Mutating a nanobody against a bacterial DUF5615 domain-containing protein

The target is a bacterial DUF5615 domain-containing protein, possibly just one domain of it: MRFIIDAQLPPALARFLASLGEEAIHVLDAGLLEADDGEIWSFALDNGWVIITKDDDFQFRASVSKLYPRIVWVRVGNCSKQKLLEIFKKHWDAIKQELEAGAFLVEVI

The starting nanobody, numbered sequentially rather than by an antibody scheme, is: EVQLVESGGGLVKPGGSLRLSCAASGFTVSDYVMAWFRQAPGKEREFVSAILRNGETRYADSVKGRFTISRDNAKNSLYLQMNSLRAEDTAVYYCAARGEEYGVLTSTKSYDYWGQGTLVTVSS

A model of the two together, with the target as the first chain:
């Protein structure tokens, strides 16, 4: 699986996931930092990437769309980069297991 | 010591209703993310519903509109009202609790405490 990480999440998250052996890129490094949600959506759908985002807009788009990418919806409040990485370090195996089982929406809350 | 005890399971005809209860001890239910999971014969345990600390609720798509999760803080209990029951709802239903602030809502790995389960059979 390949992961694209939205602008509201830190680029360090992509590097952390890569350190675990995952293929992950932040929108900054993909040249999509100025892309709107529709452009990120199209990139993910066309290339078979999973979106990791804090925004509820992608979940809403999925609810009204015929075709949609898989989404990891990060519903943690405002927190430090360090706290966010700790959450992902602890819960990444569960996130992957849900995606591998065929979940199209994985909620971290 | 944390304990969760489910009750209210039984045999019911398709289209019928049941109300499951989960009595909690050793913690306050409103301080935890509370959830129902179920396990049908030969299948893995799957998410049914959750109620968050702030009272917000979530439902699996397969039960949305038919099941209602609630809690009663005075009785320190969690409930699942199951309406319009179908044969595919046949399963052992488990009450689960997470004290940790964050987790993967639908993953069994994110819940620390579990009851023994109560059997629901939907059959004509």
């Amino acid at each position: 699986m390949r992961f694209i990480i939205d602008a509201q999440l830190p680029p360090a998250l992509a590097r952390f996931l890569a350190s675990l052996g995952e293929e992950a890129i932040h929108v900054l490094d993909a040249g999509l930092l100025e892309a709107d949600d529709g452009e990120i959506w199209s990139f993910a759908l066309d290339n078979g990437w999973v979106i990791i985002t804090k925004d509820d807009d992608f979940q809403f788009r999925a609810s009204v769309s015929k075709l949609y990418p898989r989404i990891v919806w990060v519903r943690v409040g405002n927190c430090s980069k360090q706290k966010l990485l700790e959450i992902f370090k602890k819960h990444w195996d569960a996130i992957k297991q849900e995606l591998e089982a065929g979940a199209f929406l994985v909620e971290v809350i | 010591e944390v304990q969760l005890v489910e009750s209210g399971g039984g045999l019911v005809k398709p289209g019928g209703s049941l109300r499951l209860s989960c009595a909690a001890s050793g913690f306050t239910v409103s301080d935890y993310v509370m959830a129902w999971f179920r396990q049908a014969p030969g299948k893995e345990r799957e998410f049914v519903s959750a109620i968050l600390r702030n009272g917000e609720t979530r439902y699996a798509d397969s039960v949305k509109g038919r099941f209602t999760i609630s809690r009663d803080n005075a009785k320190n209990s969690l409930y699942l009202q199951m309406n319009s029951l179908r044969a595919e709802d046949t399963a052992v239903y488990y009450c689960a609790a997470r004290g940790e602030e964050y987790g993967v809502l639908t993953s069994t790995k994110s819940y620390d405490y579990w009851g023994q389960g109560t059997l629901v059979t939907v059959s004509s």

All structures here, and all verdicts on whether a mutation helps binding, are computed rather than measured.

By the model's reckoning, the Leu52→Arg + Tyr102→Phe variant is a stronger binder than the starting design, and it becomes the incumbent. Arg52 in CDR2 rests against target Ile109, as leucine did. Phe102 in CDR3 keeps tyrosine's contacts with target Val76, Ile87 and Ile109, and its backbone hydrogen bond to target His91. Binder Val104 and Ser107 gain contacts, while binder Glu56 loses its salt bridge to target Arg75. Dropping a hydroxyl may suit that greasy patch, but neither mutation can be credited alone.

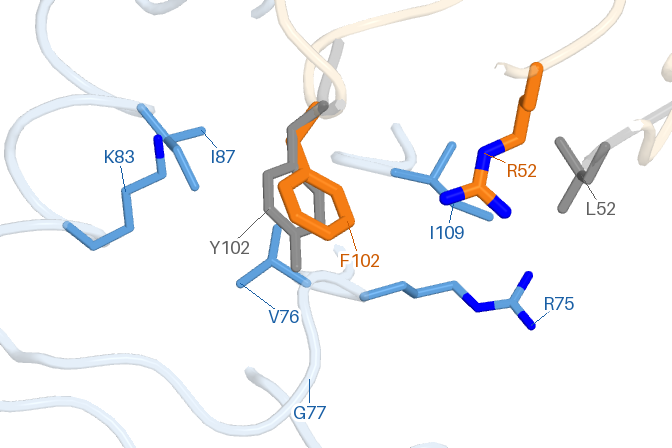
Leu52→Arg + Tyr102→Phe, with old side chains gray, new ones orange, and target residues including Arg75, Val76, Ile87 and Ile109 blue. Dashes in these pictures mark polar contacts in a single prediction; the text follows the consensus of the predictions, so the two can differ.

Our model suggests that Glu101→Gly severely hinders recognition of the target. This CDR3 position only grazes target Ile109 before and after, so its own contacts do not explain the loss. Glycine may loosen the loop, which would fit the neighboring binder Glu100 no longer packing against target Lys90.

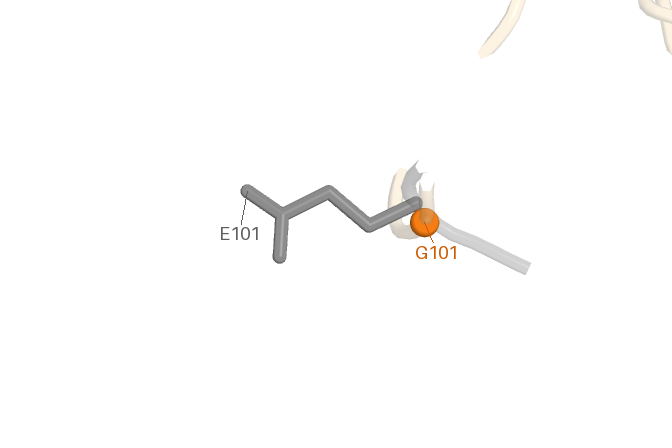
Glu101→Gly, with no target residue near enough to draw.

With Ser107→Tyr, the nanobody is predicted to bind far less tightly. Ser107 in CDR3 sits against target Ala94 and Glu98 and hydrogen-bonds to target Gln97. The variant cannot be placed reliably, so there are no new contacts to read, but a large ring probably lacks room so close to the target helix.

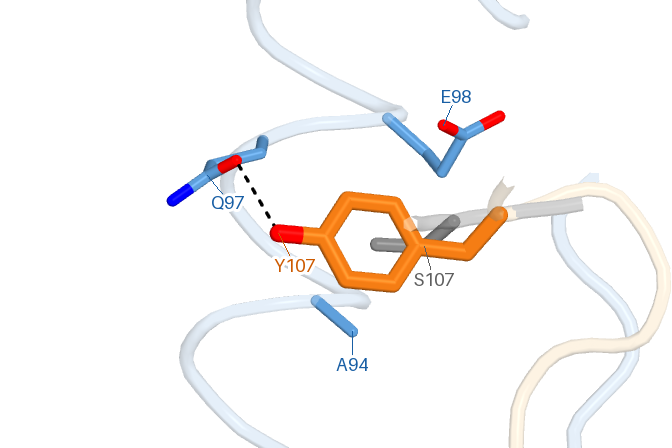
Ser107→Tyr beside target Ala94, Gln97 and Glu98.

The Phe102→Met + Gly103→Ala variant is computed to be a much weaker binder than the incumbent. Phe102 normally covers the hydrophobic patch while Gly103 hydrogen-bonds, backbone to backbone, with target Ile109. With both changed, no trustworthy complex emerges. Either losing the flat ring or adding a methyl where the backbones meet could be responsible.

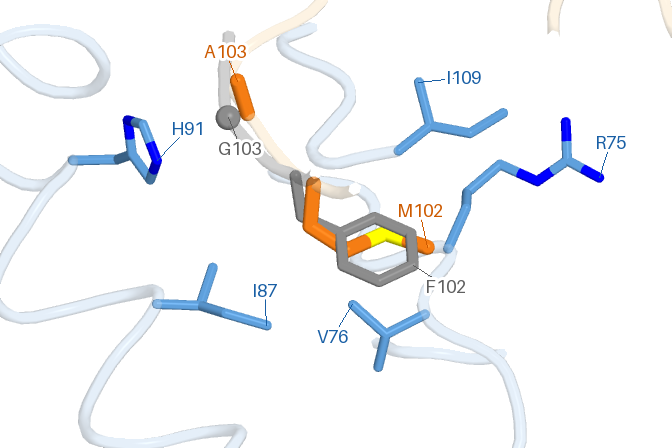
Phe102→Met + Gly103→Ala near target Val76, Ile87, His91 and Ile109.

The model suggests that Lys109→Leu enhances recognition, and it joins Arg52 and Phe102 in the incumbent. This CDR3 residue lies against target Asp93, Ala94 and Gln97 both before and after. Since the partners are unchanged, the likely gain is in chemistry: a compact nonpolar side chain may cover the alanine methyl and the neighboring side-chain carbons better than a flexible, charged one.

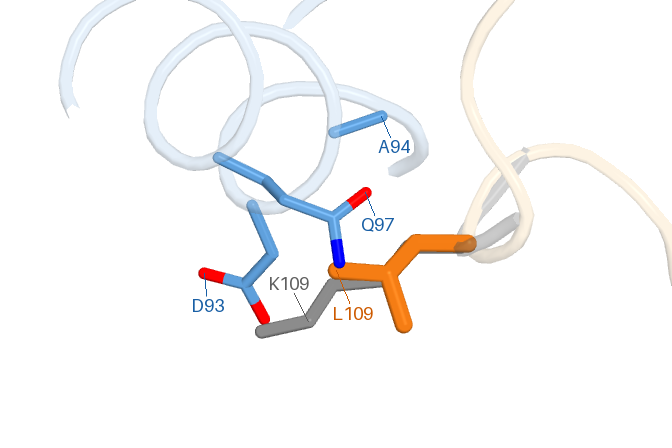
Lys109→Leu beside target Asp93, Ala94 and Gln97.

With Arg52→Thr + Ser110→Asp, the nanobody is expected to bind much less tightly. The short Thr52 hardly reaches target Ile109, where arginine packed. Asp110 in CDR3 keeps serine's hydrogen bond to target His91 and also packs against it. The visible loss is therefore at position 52, though the added negative charge may have its own cost.

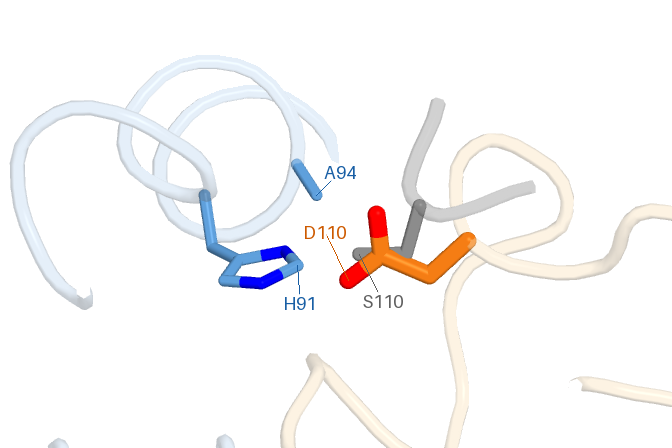
The Ser110→Asp part of the variant, with target His91 and Ala94.

By the model's reckoning, Phe102→Tyr + Leu109→Gln gives a far weaker binder than the incumbent. Tyr102 retains the ring's contacts and adds a hydrogen bond to the backbone of target Val76. Gln109 stays on target Ala94 and hydrogen-bonds to target Gln97, but gives up leucine's broader packing, and binder Ser107 loses its own bond to Gln97. New hydrogen bonds need not be a net gain, since polar groups must shed water to form them.

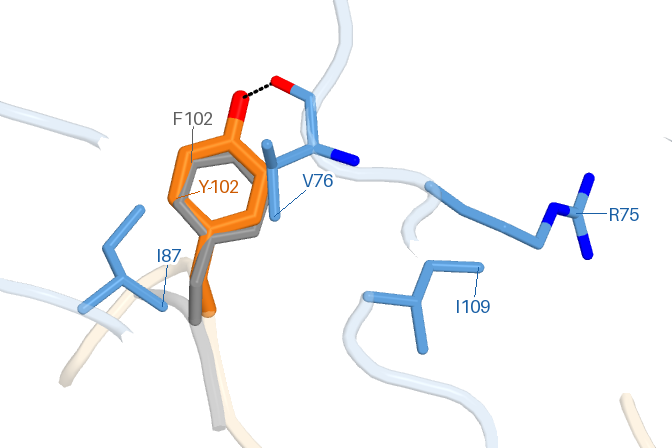
The Phe102→Tyr part of the variant, with target Arg75, Val76, Ile87 and Ile109.

Our model suggests that Phe102→Gly hinders recognition. Removing the ring removes its packing against target Val76, Ile87 and Ile109, and the position's backbone now bonds to target Ile109 instead of His91. Binder Glu100 also switches its salt bridge from target Lys90 to Lys83. The loop seems to adjust without making up for the uncovered hydrophobic surface.

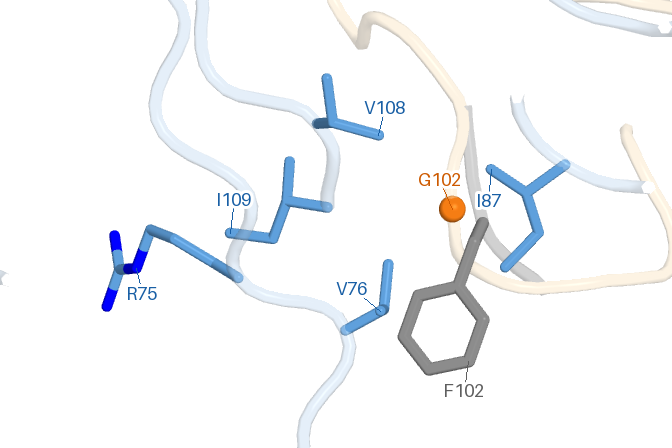
Phe102→Gly near target Val76, Ile87, Val108 and Ile109.

With Arg58→Leu + Arg98→Ser, predicted binding is much looser. Arg58 in CDR2 forms a salt bridge with target Glu107, despite the like charge of target Arg75 nearby, whereas leucine merely brushes the glutamate. Arg98 in CDR3 lightly touches target His91 and Ile109, while serine makes no lasting contact, and binder Ser110 loses its hydrogen bond to His91. The broken salt bridge is an obvious suspect, but both mutations may contribute.

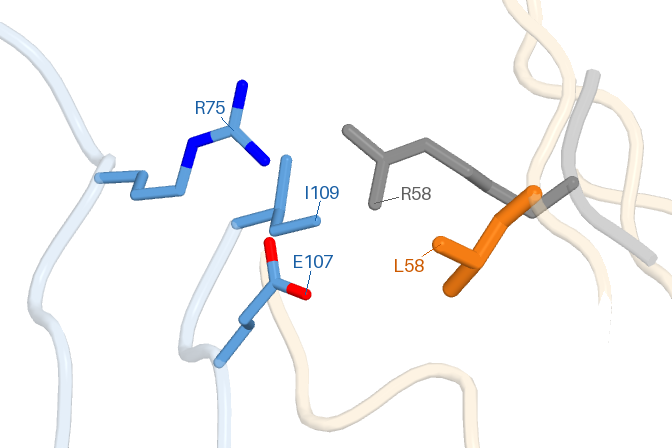
The Arg58→Leu part of the variant, with target Arg75, Glu107 and Ile109.

The Val33→Ile + Arg52→Leu variant is modelled as a far weaker binder than the incumbent. Position 33 in CDR1 goes from no stable contact to a glancing one with target Ile109, while Leu52 only skims target Arg75 and Ile109. Binder Val104 and Ser107 lose the contacts they gained in the first variant. That hints that Arg52 influences how CDR3 sits, although Ile33 clouds the comparison.

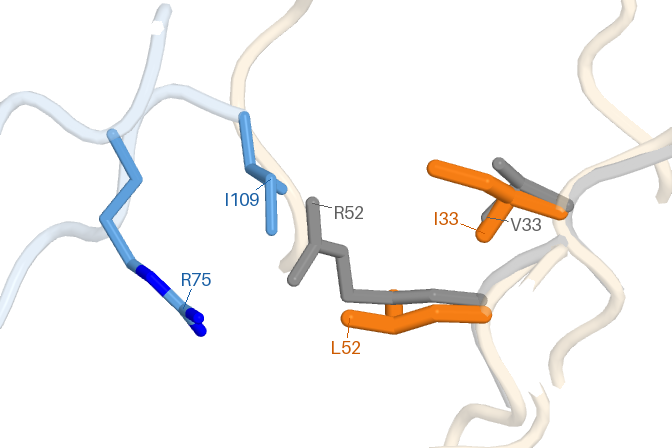
Val33→Ile + Arg52→Leu near target Arg75 and Ile109, with the old binder laid onto the new pose.

The model suggests that Arg58→Thr + Leu109→Thr greatly impairs recognition. Thr58 cannot form the salt bridge to target Glu107, and Thr109 keeps only a faint contact with target Ala94. Binder Val104 also comes away from target Ile95 and Val106. Separate parts of the interface suffer together, so the blame cannot be apportioned.

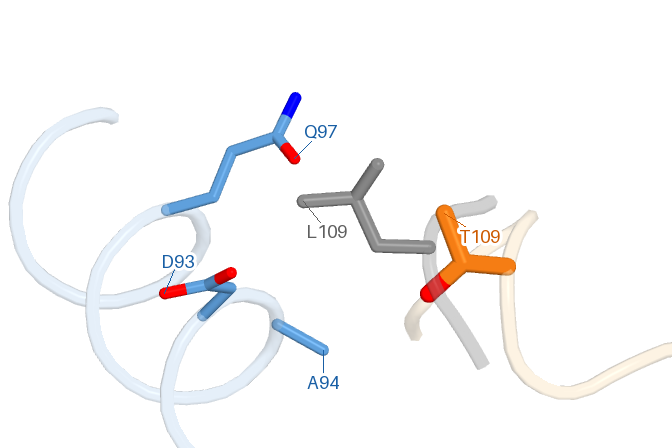
The Leu109→Thr part of the variant, with target Asp93, Ala94 and Gln97.

With Arg98→Ile, the nanobody is predicted to bind less tightly. Arginine has only marginal contact with target His91 and Ile109, and isoleucine keeps just the latter. However, binder Ser110 loses its hydrogen bond to His91, as it did in the variant containing Ser98, and binder Leu109 leaves target Asp93. Arg98 may help mainly by supporting the shape of CDR3.

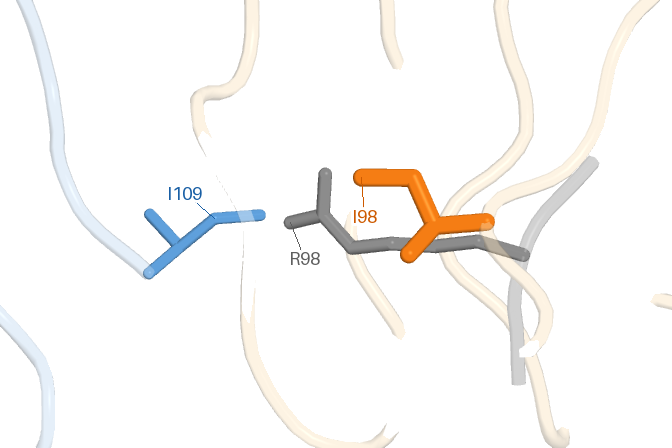
Arg98→Ile near target Ile109, with the old binder laid onto the new pose.

By the model's reckoning, the Phe102→Gln variant is a much weaker binder than the incumbent. Glutamine still reaches target Ile87 and Ile109 and keeps the backbone bond to target His91, but it loses target Val76, and binder Ser110 loses its hydrogen bond. The drop is larger than with glycine, so putting an amide on this nonpolar patch may cost more than leaving it vacant.

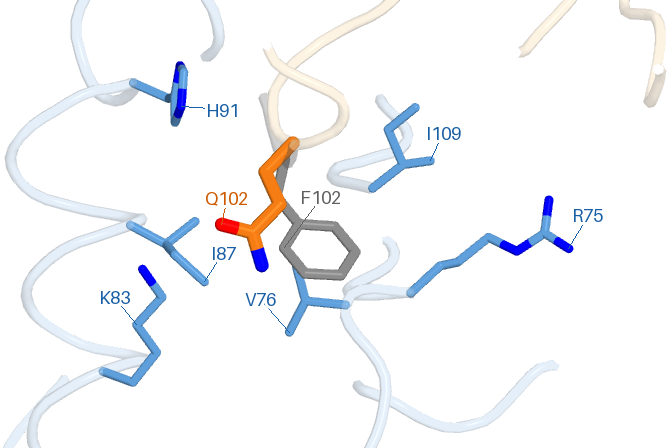
Phe102→Gln near target Val76, Ile87, His91 and Ile109.

Our model suggests that Leu109→Gln alone strongly hinders recognition. Glutamine lies against target Asp93, Ala94 and Gln97 just as leucine does, so the contacts do not explain the result. A preference for a nonpolar side chain would fit this, as well as the lysine and threonine results. It also means the earlier Phe102→Tyr + Leu109→Gln loss is no proof against tyrosine.

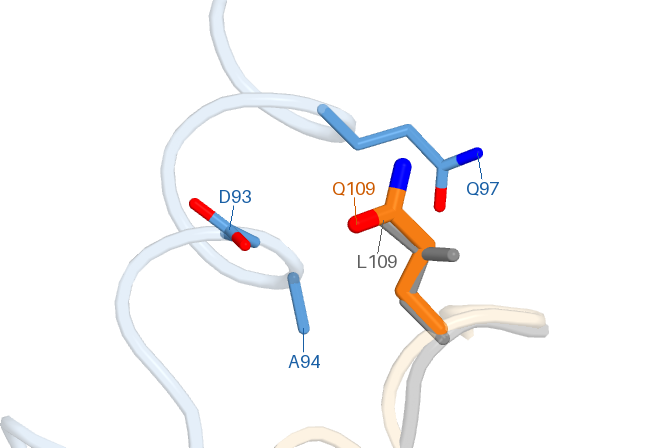
Leu109→Gln beside target Asp93, Ala94 and Gln97.

With Phe102→Thr + Val104→Lys, the nanobody is expected to bind far less tightly. In the incumbent, Val104 of CDR3 nestles among target Ala94, Ile95, Glu98 and Val106, while Phe102 covers its own hydrophobic patch. The variant has no dependable binding geometry. Losing the ring and pushing a long, charged side chain into a mostly nonpolar site are both plausible causes.

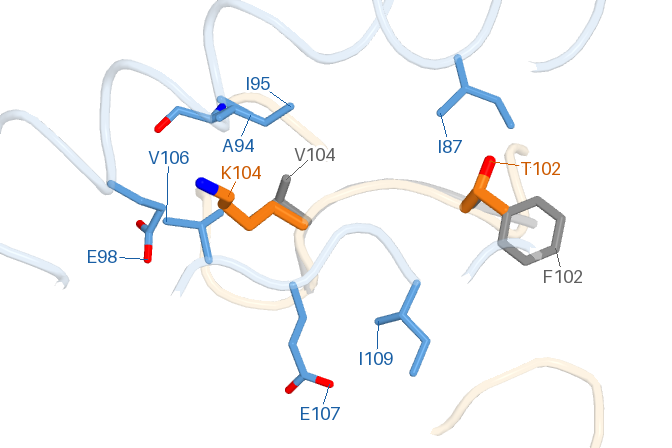
Phe102→Thr + Val104→Lys laid onto the earlier design's pose, near target Ile87, Ala94, Ile95, Val106 and Ile109.

The Arg52→Ser variant is computed to be a far weaker binder than the incumbent. Serine loses the packing against target Ile109 and finds no other steady partner, and binder Val104 and Ser107 again shed contacts. This single mutation shows that position 52 matters in its own right, perhaps through arginine's reach. The salt bridge from binder Glu56 to target Arg75 returns, as it did with Thr52 and Leu52, without rescuing the design.

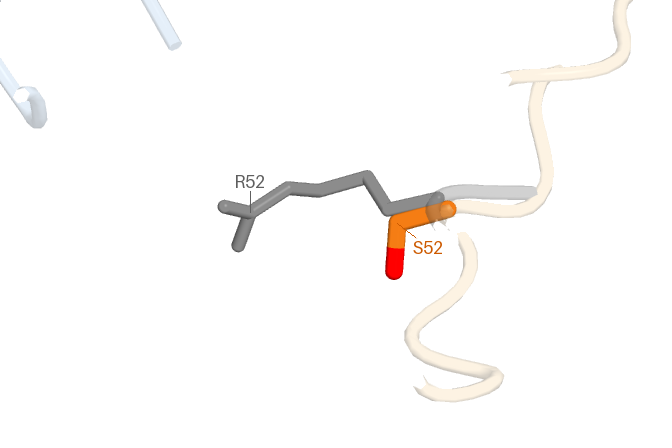
Arg52→Ser with the old binder laid onto the new pose and no target residue near enough to draw.

The model suggests that Arg58→Thr + Gly103→Arg sharply reduces recognition. The mutations remove the charge that pairs with target Glu107 and put a bulky side chain where the binder's backbone meets that of target Ile109. No convincing complex is found. Crowding at 103 would fit the earlier variant containing Ala103, but neither tests that position alone.

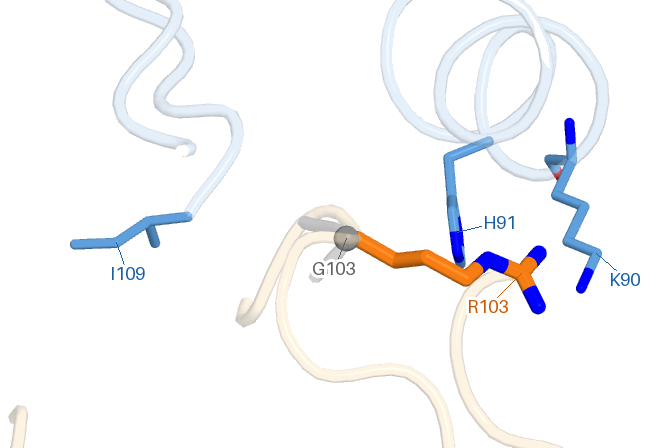
Gly103→Arg near target Lys90, His91 and Ile109, with the variant laid onto the earlier design's pose.

With Ser107→Gly, the nanobody is predicted to bind about as tightly, so the incumbent keeps its serine. Glycine only brushes target Gln97 and Glu98, but binder Thr108 and the backbone of binder Leu109 pick up hydrogen bonds to Gln97. The serine side chain seems dispensable when its neighbors can take over.

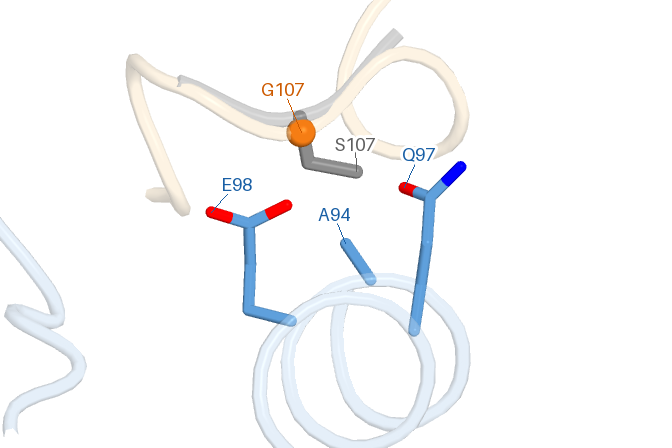
Ser107→Gly beside target Ala94, Gln97 and Glu98.

By the model's reckoning, the Ser107→Asp variant is a much weaker binder than the incumbent. Its placement is too uncertain to give contacts, but aspartate would bring a negative charge to where serine touches target Glu98. Taken with tyrosine and glycine, this suggests that the position needs to be small and uncharged.

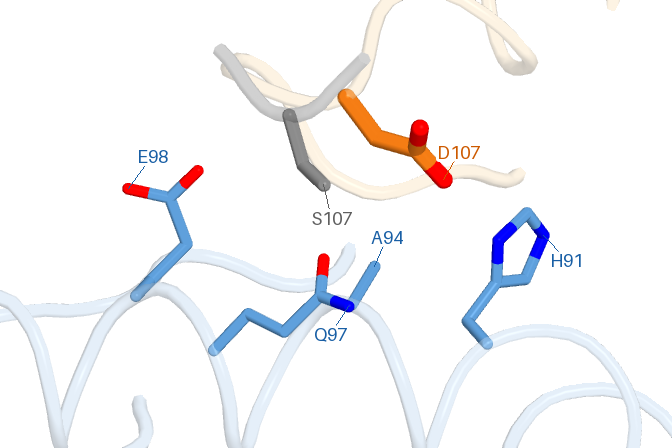
Ser107→Asp near target His91, Ala94, Gln97 and Glu98.

The best design overall carries Leu52→Arg + Tyr102→Phe + Lys109→Leu, has a confidently modelled interface, and is predicted to bind better than the start: EVQLVESGGGLVKPGGSLRLSCAASGFTVSDYVMAWFRQAPGKEREFVSAIRRNGETRYADSVKGRFTISRDNAKNSLYLQMNSLRAEDTAVYYCAARGEEFGVLTSTLSYDYWGQGTLVTVSS

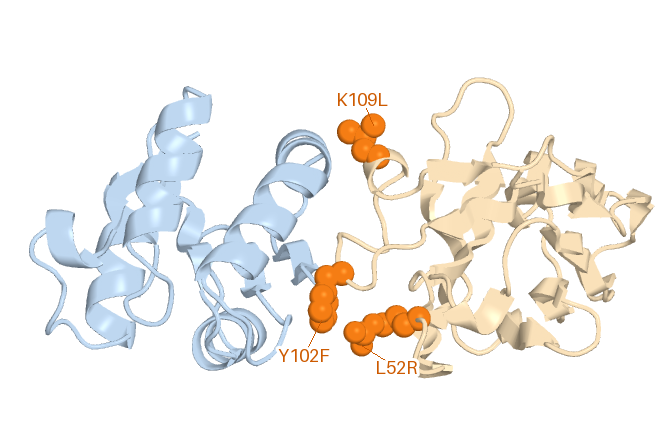
The final complex, with the target pale blue, the binder pale orange, and side chains that differ from the start as orange spheres.

For this target, the predictions favor an interface carried by nonpolar CDR3 side chains. That means an aromatic ring at binder position 102 against target Val76, Ile87 and Ile109, and leucine at binder 109 on the target helix around Ala94. Binder Val104 packs near target Ile95 and Val106, and binder Gly103 pairs with the target backbone. Both look worth keeping, although they were only changed alongside other residues. Binder position 107 does best as serine or glycine.

Around that core, the predictions favor binder Arg52 against target Ile109 and, on evidence from paired mutations only, binder Arg58 opposite target Glu107. They also favor keeping binder Arg98 and Glu101 despite their scant direct contact. The final model has further polar links from binder Glu100, Thr106 and Ser110 to target Lys90, Glu98 and His91 respectively, none tested alone. In the binder, the predictions argue against glutamine at 102 or 109, a short side chain at 52, and bulk or negative charge at 107. They also caution against trading packing for an extra hydrogen bond or salt bridge.